# Shaping a minibinder for a PepSY-like protein

The target is a PepSY-like beta-lactamase-inhibitor protein from Algoriphagus, possibly just one domain of it.

Target sequence: MKKNVLYLLIFLFAGSSFSLAQEKIEREVKVKPSEVPISARSWLKDSFEKVKKPKWFLEFSQEGKAYEAKFWWEEHYHSVKFDSLGNLKDVEIEISAEEMPIESWANVQSYFKGEFVDYSVQKIQRQIIGSESDVEDFFDEGEKEGITLRYEIVFDGKKDNWQVWEALFDENGSFMTLIRVQTKPVDHLIF

The starting design is a helical minibinder of 63 residues: MLTKKEKNELLEFFGDRQVAAAERVDKGEPLDEEGKIFYELLQYTMENNIDDYEELYEIYKKR

This is the structural model for those sequences.
Amino acid sequence: MKKNVLYLLIFLFAGSSFSLAQEKIEREVKVKPSEVPISARSWLKDSFEKVKKPKWFLEFSQEGKAYEAKFWWEEHYHSVKFDSLGNLKDVEIEISAEEMPIESWANVQSYFKGEFVDYSVQKIQRQIIGSESDVEDFFDEGEKEGITLRYEIVFDGKKDNWQVWEALFDENGSFMTLIRVQTKPVDHLIF
Amino acid sequence: MLTKKEKNELLEFFGDRQVAAAERVDKGEPLDEEGKIFYELLQYTMENNIDDYEELYEIYKKR
Repeated sequence: MKKNVLYLLIFLFAGSSFSLAQEKIEREVKVKPSEVPISARSWLKDSFEKVKKPKWFLEFSQEGKAYEAKFWWEEHYHSVKFDSLGNLKDVEIEISAEEMPIESWANVQSYFKGEFVDYSVQKIQRQIIGSESDVEDFFDEGEKEGITLRYEIVFDGKKDNWQVWEALFDENGSFMTLIRVQTKPVDHLIF
Repeated sequence: MLTKKEKNELLEFFGDRQVAAAERVDKGEPLDEEGKIFYELLQYTMENNIDDYEELYEIYKKR
């Protein structure tokens, strides 16, 4: 009996690499362009030529209030987020796995295969973070100076049961964070 | 000072009701009394740049 108790404690200690997922809570409300800070509207217009009628949203999350523009530009769906003062936070571009660097996508798949019994990718977004001028230079000339590049992936993943997850990876496809997507209905997907 | 759980509950409470009210307005549908309250709070939030649901909750409670 004593030996079995000792092995149990050692086994639990040795195998205790736990990954705890937090729950993401977001709510988006469609808003009129006139309700959005003019600095955000001006930056978007200057940075993305020929965008006709972007859709604007007010977002509420655990991080607070933000404004978001969603639109098609150069054959990709873009989501541009601004803080409550209208300063740029990030640009997210919906892409396919084939548009990721081969090595980055391979690293992402290795993570999924190691952490989940099964999985199915719903959406891949390239996240671009930087100052307003650095992000503008990135889109105009491909300059990476001052830019942080990440991949945000929404997927169905099975650990014990199937759930919707959001994972964040750096530009090399190295895992950063995992969060469970709240199961309550969103505006566009009512259960 | 509210806990993280209580802040999340406020986010769900205000967020769900503001979304519902804003969707009815976008569709051109009338608001009931609750919908009018939360639509006004949504507009107040933008007009006064309120980032914190704790502050908005204090305003709501004074109604």

The binding site on the target includes the strand residues R27, V29, L58, F60 and K65, along with loop residues such as I25, S61, Q62 and S84. All structures and binding effects here come from computation rather than experiment. Each variant is built on, and compared with, the best design so far, called the reference.

## 1. L42Y

In the binder's second helix, L42 rests against target V29 and F60. What does a tyrosine do here?

Prediction: L42Y is predicted to destabilize the complex severely, and the reference is kept. The variant cannot be placed reliably, so its contacts are unknown. The larger, rigid ring may not fit the interface as it stands.

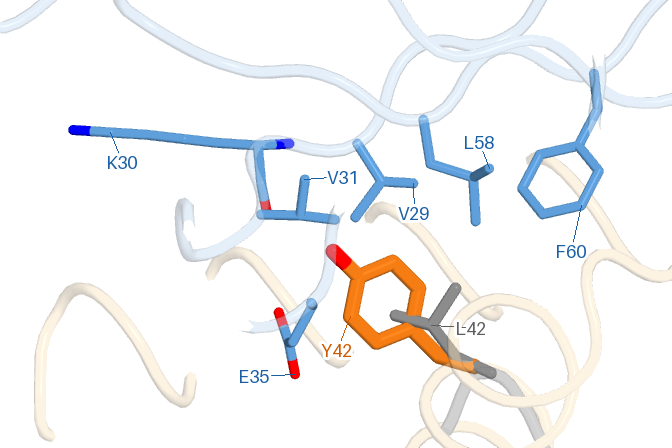
L42Y, laid onto the earlier design's pose near target V29, L58 and F60, with the old side chain gray, the new one orange and target residues blue. These views use one predicted model apiece and draw its polar contacts as dashes; the text follows the consensus of the predictions, so the two can differ.

## 2. L11Y and Q18I

In the binder's first helix, L11 touches target I25, F60, S61 and Q62, while Q18 grazes V29 and F60. How does the binder fare with tyrosine at 11 and isoleucine at 18?

Prediction: It performs about the same in silico, and neither mutation is kept. Y11 trades target I25 for a hydrogen bond to R27, and I18 meets F60. As the binder shifts, its N8 and E12 also leave target I25, so gains and losses may cancel.

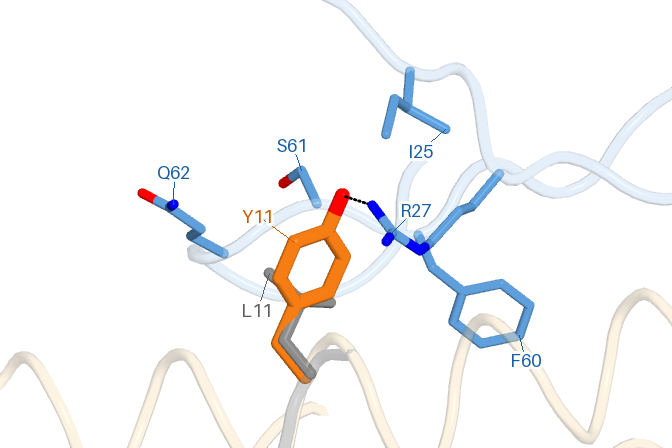
L11Y among target I25, R27, F60, S61 and Q62, with the old binder laid onto the new pose.

## 3. T45M

Binder T45, in the second helix, lies against target K65. What follows from a longer, nonpolar methionine?

Prediction: Expected binding is essentially unchanged, so the reference stays. The binder repositions, and M45 reaches target F60 in place of K65. Exchanging one partner for another apparently brings no net benefit.

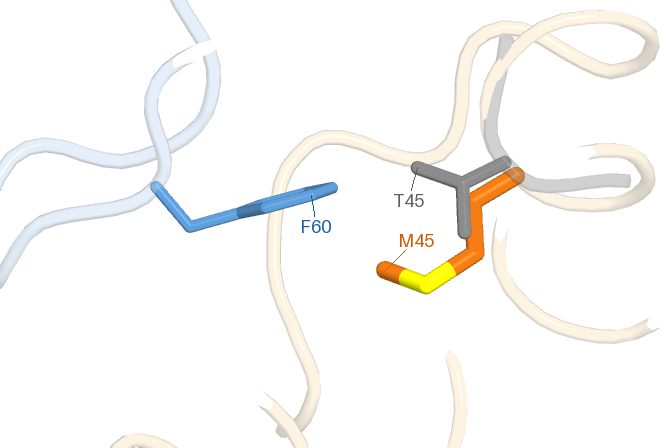
T45M beside target F60, with the old binder laid onto the new pose.

## 4. I50W

Binder I50 sits in a loop and only brushes target K65. How does tryptophan compare?

Prediction: The variant underperforms in silico and is dropped. W50 hardly reaches K65 either, while the binder moves and its R17 meets target L189. The added bulk finds no new partner, but the contacts do not clearly explain the loss.

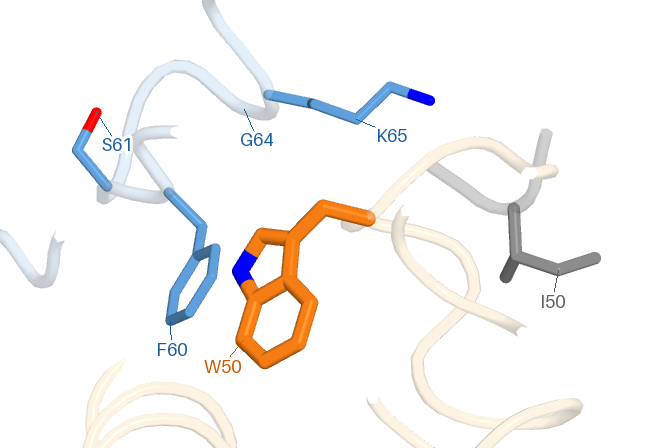
I50W near target F60, S61, G64 and K65, with the old binder laid onto the new pose.

## 5. N49D

In the same binder loop, N49 hydrogen-bonds to target K65. What happens when its amide becomes a carboxylate?

Prediction: A much weaker binder is expected, and N49 stays, even though D49 forms a salt bridge with K65. Binder D51 already pairs with that lysine, so a second acid may add repulsion and be costly to strip of water.

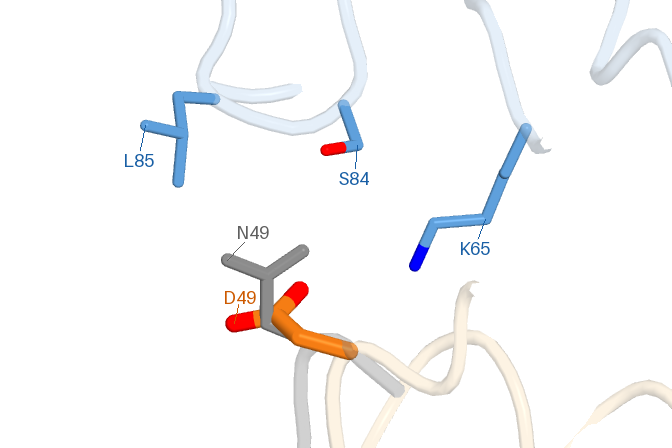
N49D with target K65, S84 and L85.

## 6. M46F

Binder M46, in the second helix, contacts target V31, E35 and L58. What is the effect of phenylalanine?

Prediction: The complex is predicted to be strongly destabilized, so the mutation is discarded. F46 has the same neighbors, leaving the contacts a poor guide to the cause. Perhaps flexible methionine follows this surface better than a flat ring can.

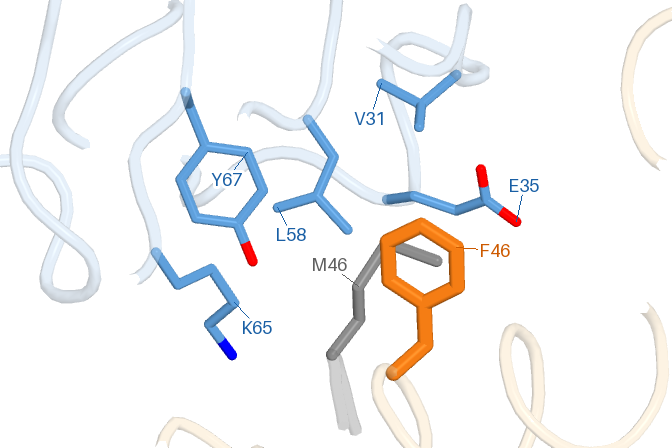
M46F among target V31, E35, L58, K65 and Y67.

## 7. G15A and L42Y

Binder G15, in the first helix, makes only glancing contact with target R27, and L42 lies against V29 and F60. What happens when they become alanine and tyrosine together?

Prediction: This variant outperforms the reference in silico and replaces it. A15 nestles against target R27 and F60, while Y42 adds L58 to its partners. The binder resettles, bringing its I50 backbone into a hydrogen bond with target K65.

Since L42Y alone fares so poorly, its effect depends on position 15. Alanine may fill a gap and steady the helix, favoring an orientation with room for the ring. G15A is not tested alone, so whether the tyrosine itself helps is unknown.

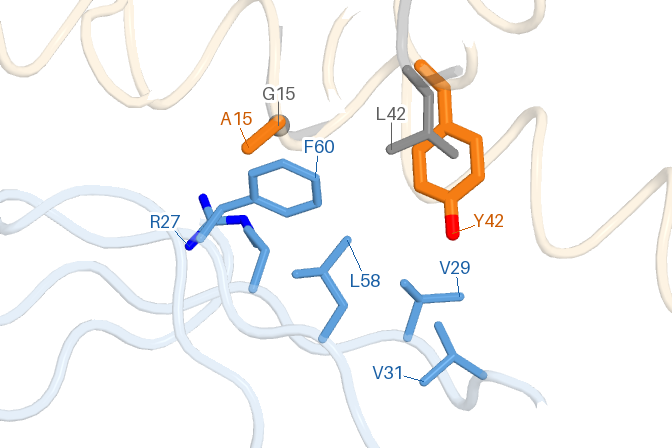
L42Y and G15A with target R27, V29, V31, L58 and F60, the old binder laid onto the new pose.

## 8. V19I

Binder V19, in the first helix, now touches target V29 and F60. What does one extra carbon do?

Prediction: V19I is predicted to stabilize the complex and joins the reference. I19 keeps those partners and extends to target R27. The binder adjusts, and its Y42 and T45 lose touch with target V29 and K65, respectively. Isoleucine probably fills the space over the strands more completely while keeping valine's branched, nonpolar character.

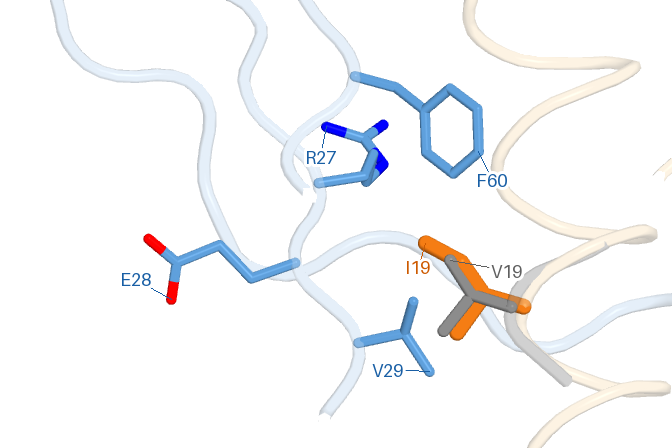
V19I against target R27, E28, V29 and F60.

## 9. E12L

In the reference's first helix, E12 touches target I25, forms a salt bridge with R27 and hydrogen-bonds to Q182. How does leucine fare in its place?

Prediction: The variant is expected to be a stronger binder and becomes the reference. L12 gives up the polar bonds and sits against target I25, Q182 and V186. Binder L2 and E6 also gain contact with target F191, and binder L10 with L189. A nonpolar side chain may help the target's C-terminal tail settle along the helix, while binder D16 remains available to pair with target R27.

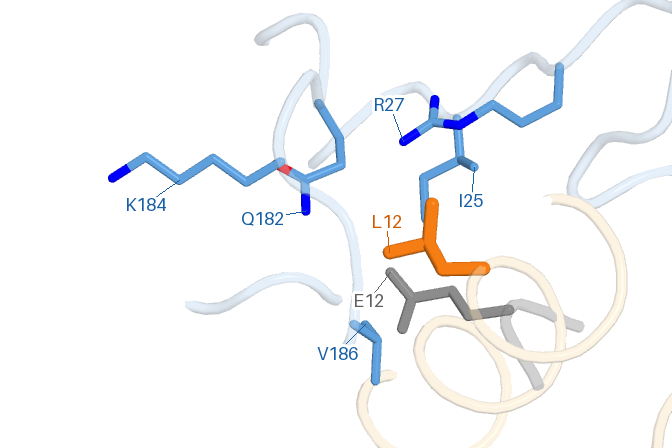
L12, from the mutation E12L, among target I25, R27, Q182, K184 and V186.

## 10. L11T and T45S

Binder L11 contacts target I25, F60, S61 and Q62, and T45 lies against K65. What comes of shortening both, to threonine and serine?

Prediction: The pair underperforms by a wide margin in silico and is not kept. T11 loses target F60 and Q62, S45 scarcely reaches K65, and binder N49 loses its hydrogen bond to that lysine. Thinner packing is a likely cause, though the two mutations cannot be judged separately.

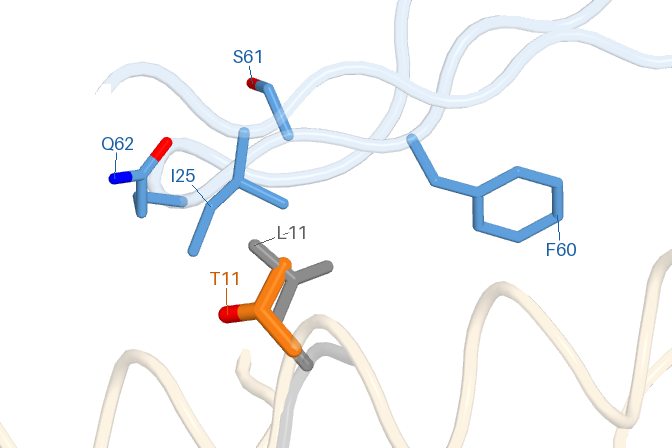
L11T beside target I25, F60, S61 and Q62.

## 11. T45M and E58Q

Binder T45 touches target K65, whereas binder E58, in the third helix, has no lasting target contact. What do methionine at 45 and glutamine at 58 do together?

Prediction: The expected result is a weaker binder, so the reference stands. M45 touches both F60 and K65 of the target, and Q58 stays out of contact, which offers no evident cause. T45M is neutral in the starting design, so the changed background, the lost charge at 58, or both could be responsible.

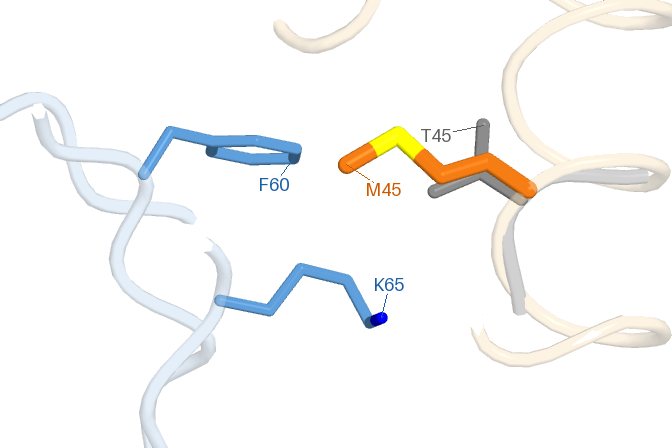
T45M next to target F60 and K65.

## 12. E6T and A15E

In the binder's first helix, E6 leans on target F191, and A15 on R27 and F60. How do threonine at 6 and glutamate at 15 affect the complex?

Prediction: Together they are predicted to destabilize it greatly, and both are discarded. No dependable binding arrangement emerges. Glutamate may be too large and polar for the space beside target F60, despite the nearby R27, but E6T could also contribute.

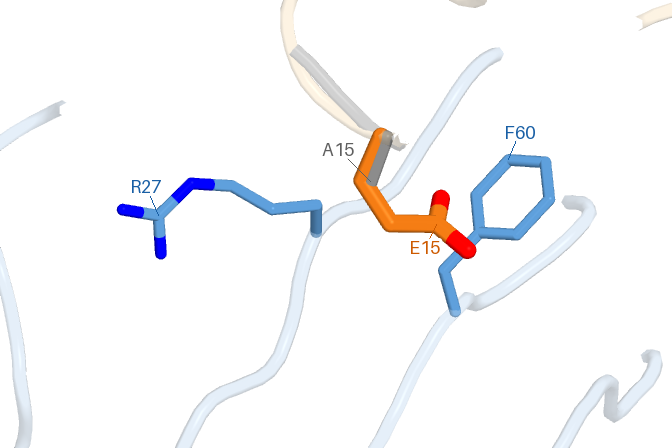
A15E near target R27 and F60, with the variant laid onto the earlier design's pose.

## 13. M1E

M1, at the binder's N-terminus, makes no persistent contact with the target. What does a negative charge do here?

Prediction: The variant is about level with the reference in silico and is not adopted. E1 also stays clear of the target, which probably explains the lack of effect.

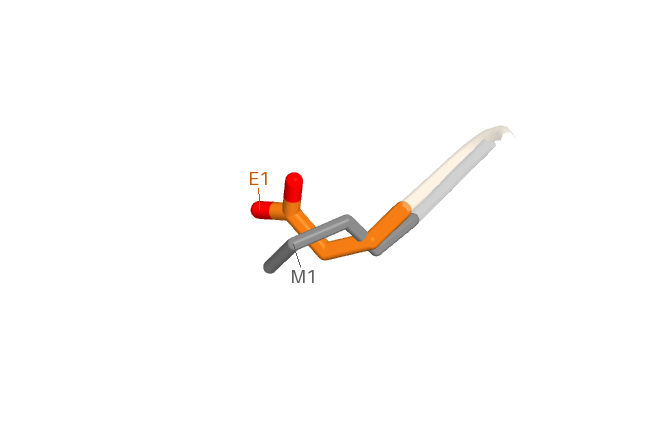
M1E, with no target residue close enough to be drawn.

## 14. K5R and F13L

In the binder's first helix, K5 has no regular target partner, while F13 rests on target H188 and L189. What happens with arginine at 5 and leucine at 13?

Prediction: Weaker binding is expected, and the reference is retained. R5 touches target S17, but L13 leaves H188 and L189 and only skims V186. Hydrogen bonds also disappear from the binder's I50 backbone to target K65, and from binder Y57 to the target's F191 backbone. The aromatic ring may help hold the tail, although K5R prevents a clean attribution.

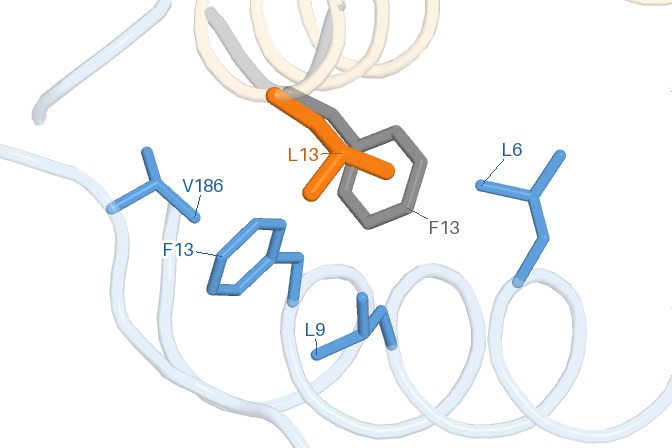
F13L near the target's L6, L9, F13 and V186, with the old binder laid onto the new pose.

## 15. P30E

Binder P30 lies in a loop without sustained target contact. How does glutamate compare?

Prediction: No appreciable change in complex stability is predicted, and P30 stays. E30 makes no steady contact either, suggesting that this loop position has little bearing on the interface.

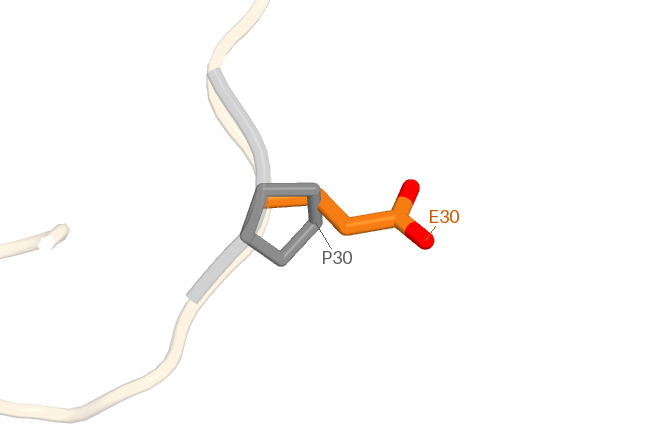
P30E, with no target residue near enough to be shown.

## The final design

The best design is variant 9, carrying E12L, G15A, V19I and L42Y. It far outperforms the starting design in silico, and its interface is predicted with confidence.

Final sequence: MLTKKEKNELLLFFADRQIAAAERVDKGEPLDEEGKIFYELYQYTMENNIDDYEELYEIYKKR

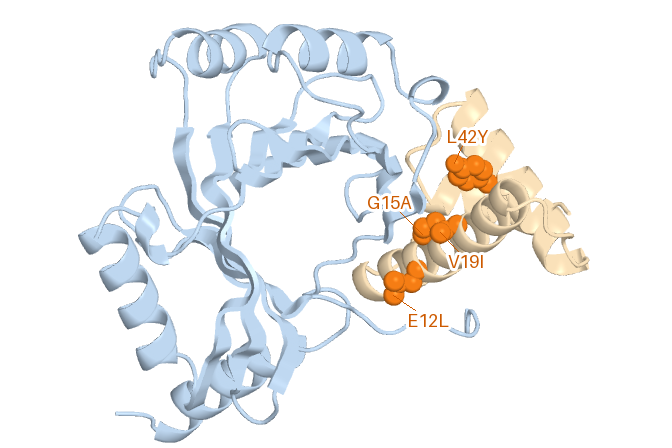
The whole final complex, with the target pale blue, the binder pale orange and side chains that differ from the start as orange spheres.

## What this target wants from a binder

The predictions favor close nonpolar packing around target F60 and its neighbors I25, R27, V29 and L58. On the binder, that means a sizable residue such as leucine at 11, small alanine at 15, isoleucine at 19 and flexible methionine at 46. Tyrosine at 42 is favored only in the company of A15.

Along the target's C-terminal tail, the predictions prefer leucine to glutamate at binder position 12, with binder L10, F13 and Y57 also lining that stretch. The favored design keeps polar contacts too: binder D16 pairs with target R27, while neutral N49 and acidic D51 engage target K65.

The predictions argue against an acid at binder position 49 and against phenylalanine at 46 or tryptophan at 50. Less certainly, because these mutations come in pairs, they disfavor shrinking 11, 13 or 45 and placing glutamate at 15. An added contact or salt bridge does not by itself mean stronger predicted binding.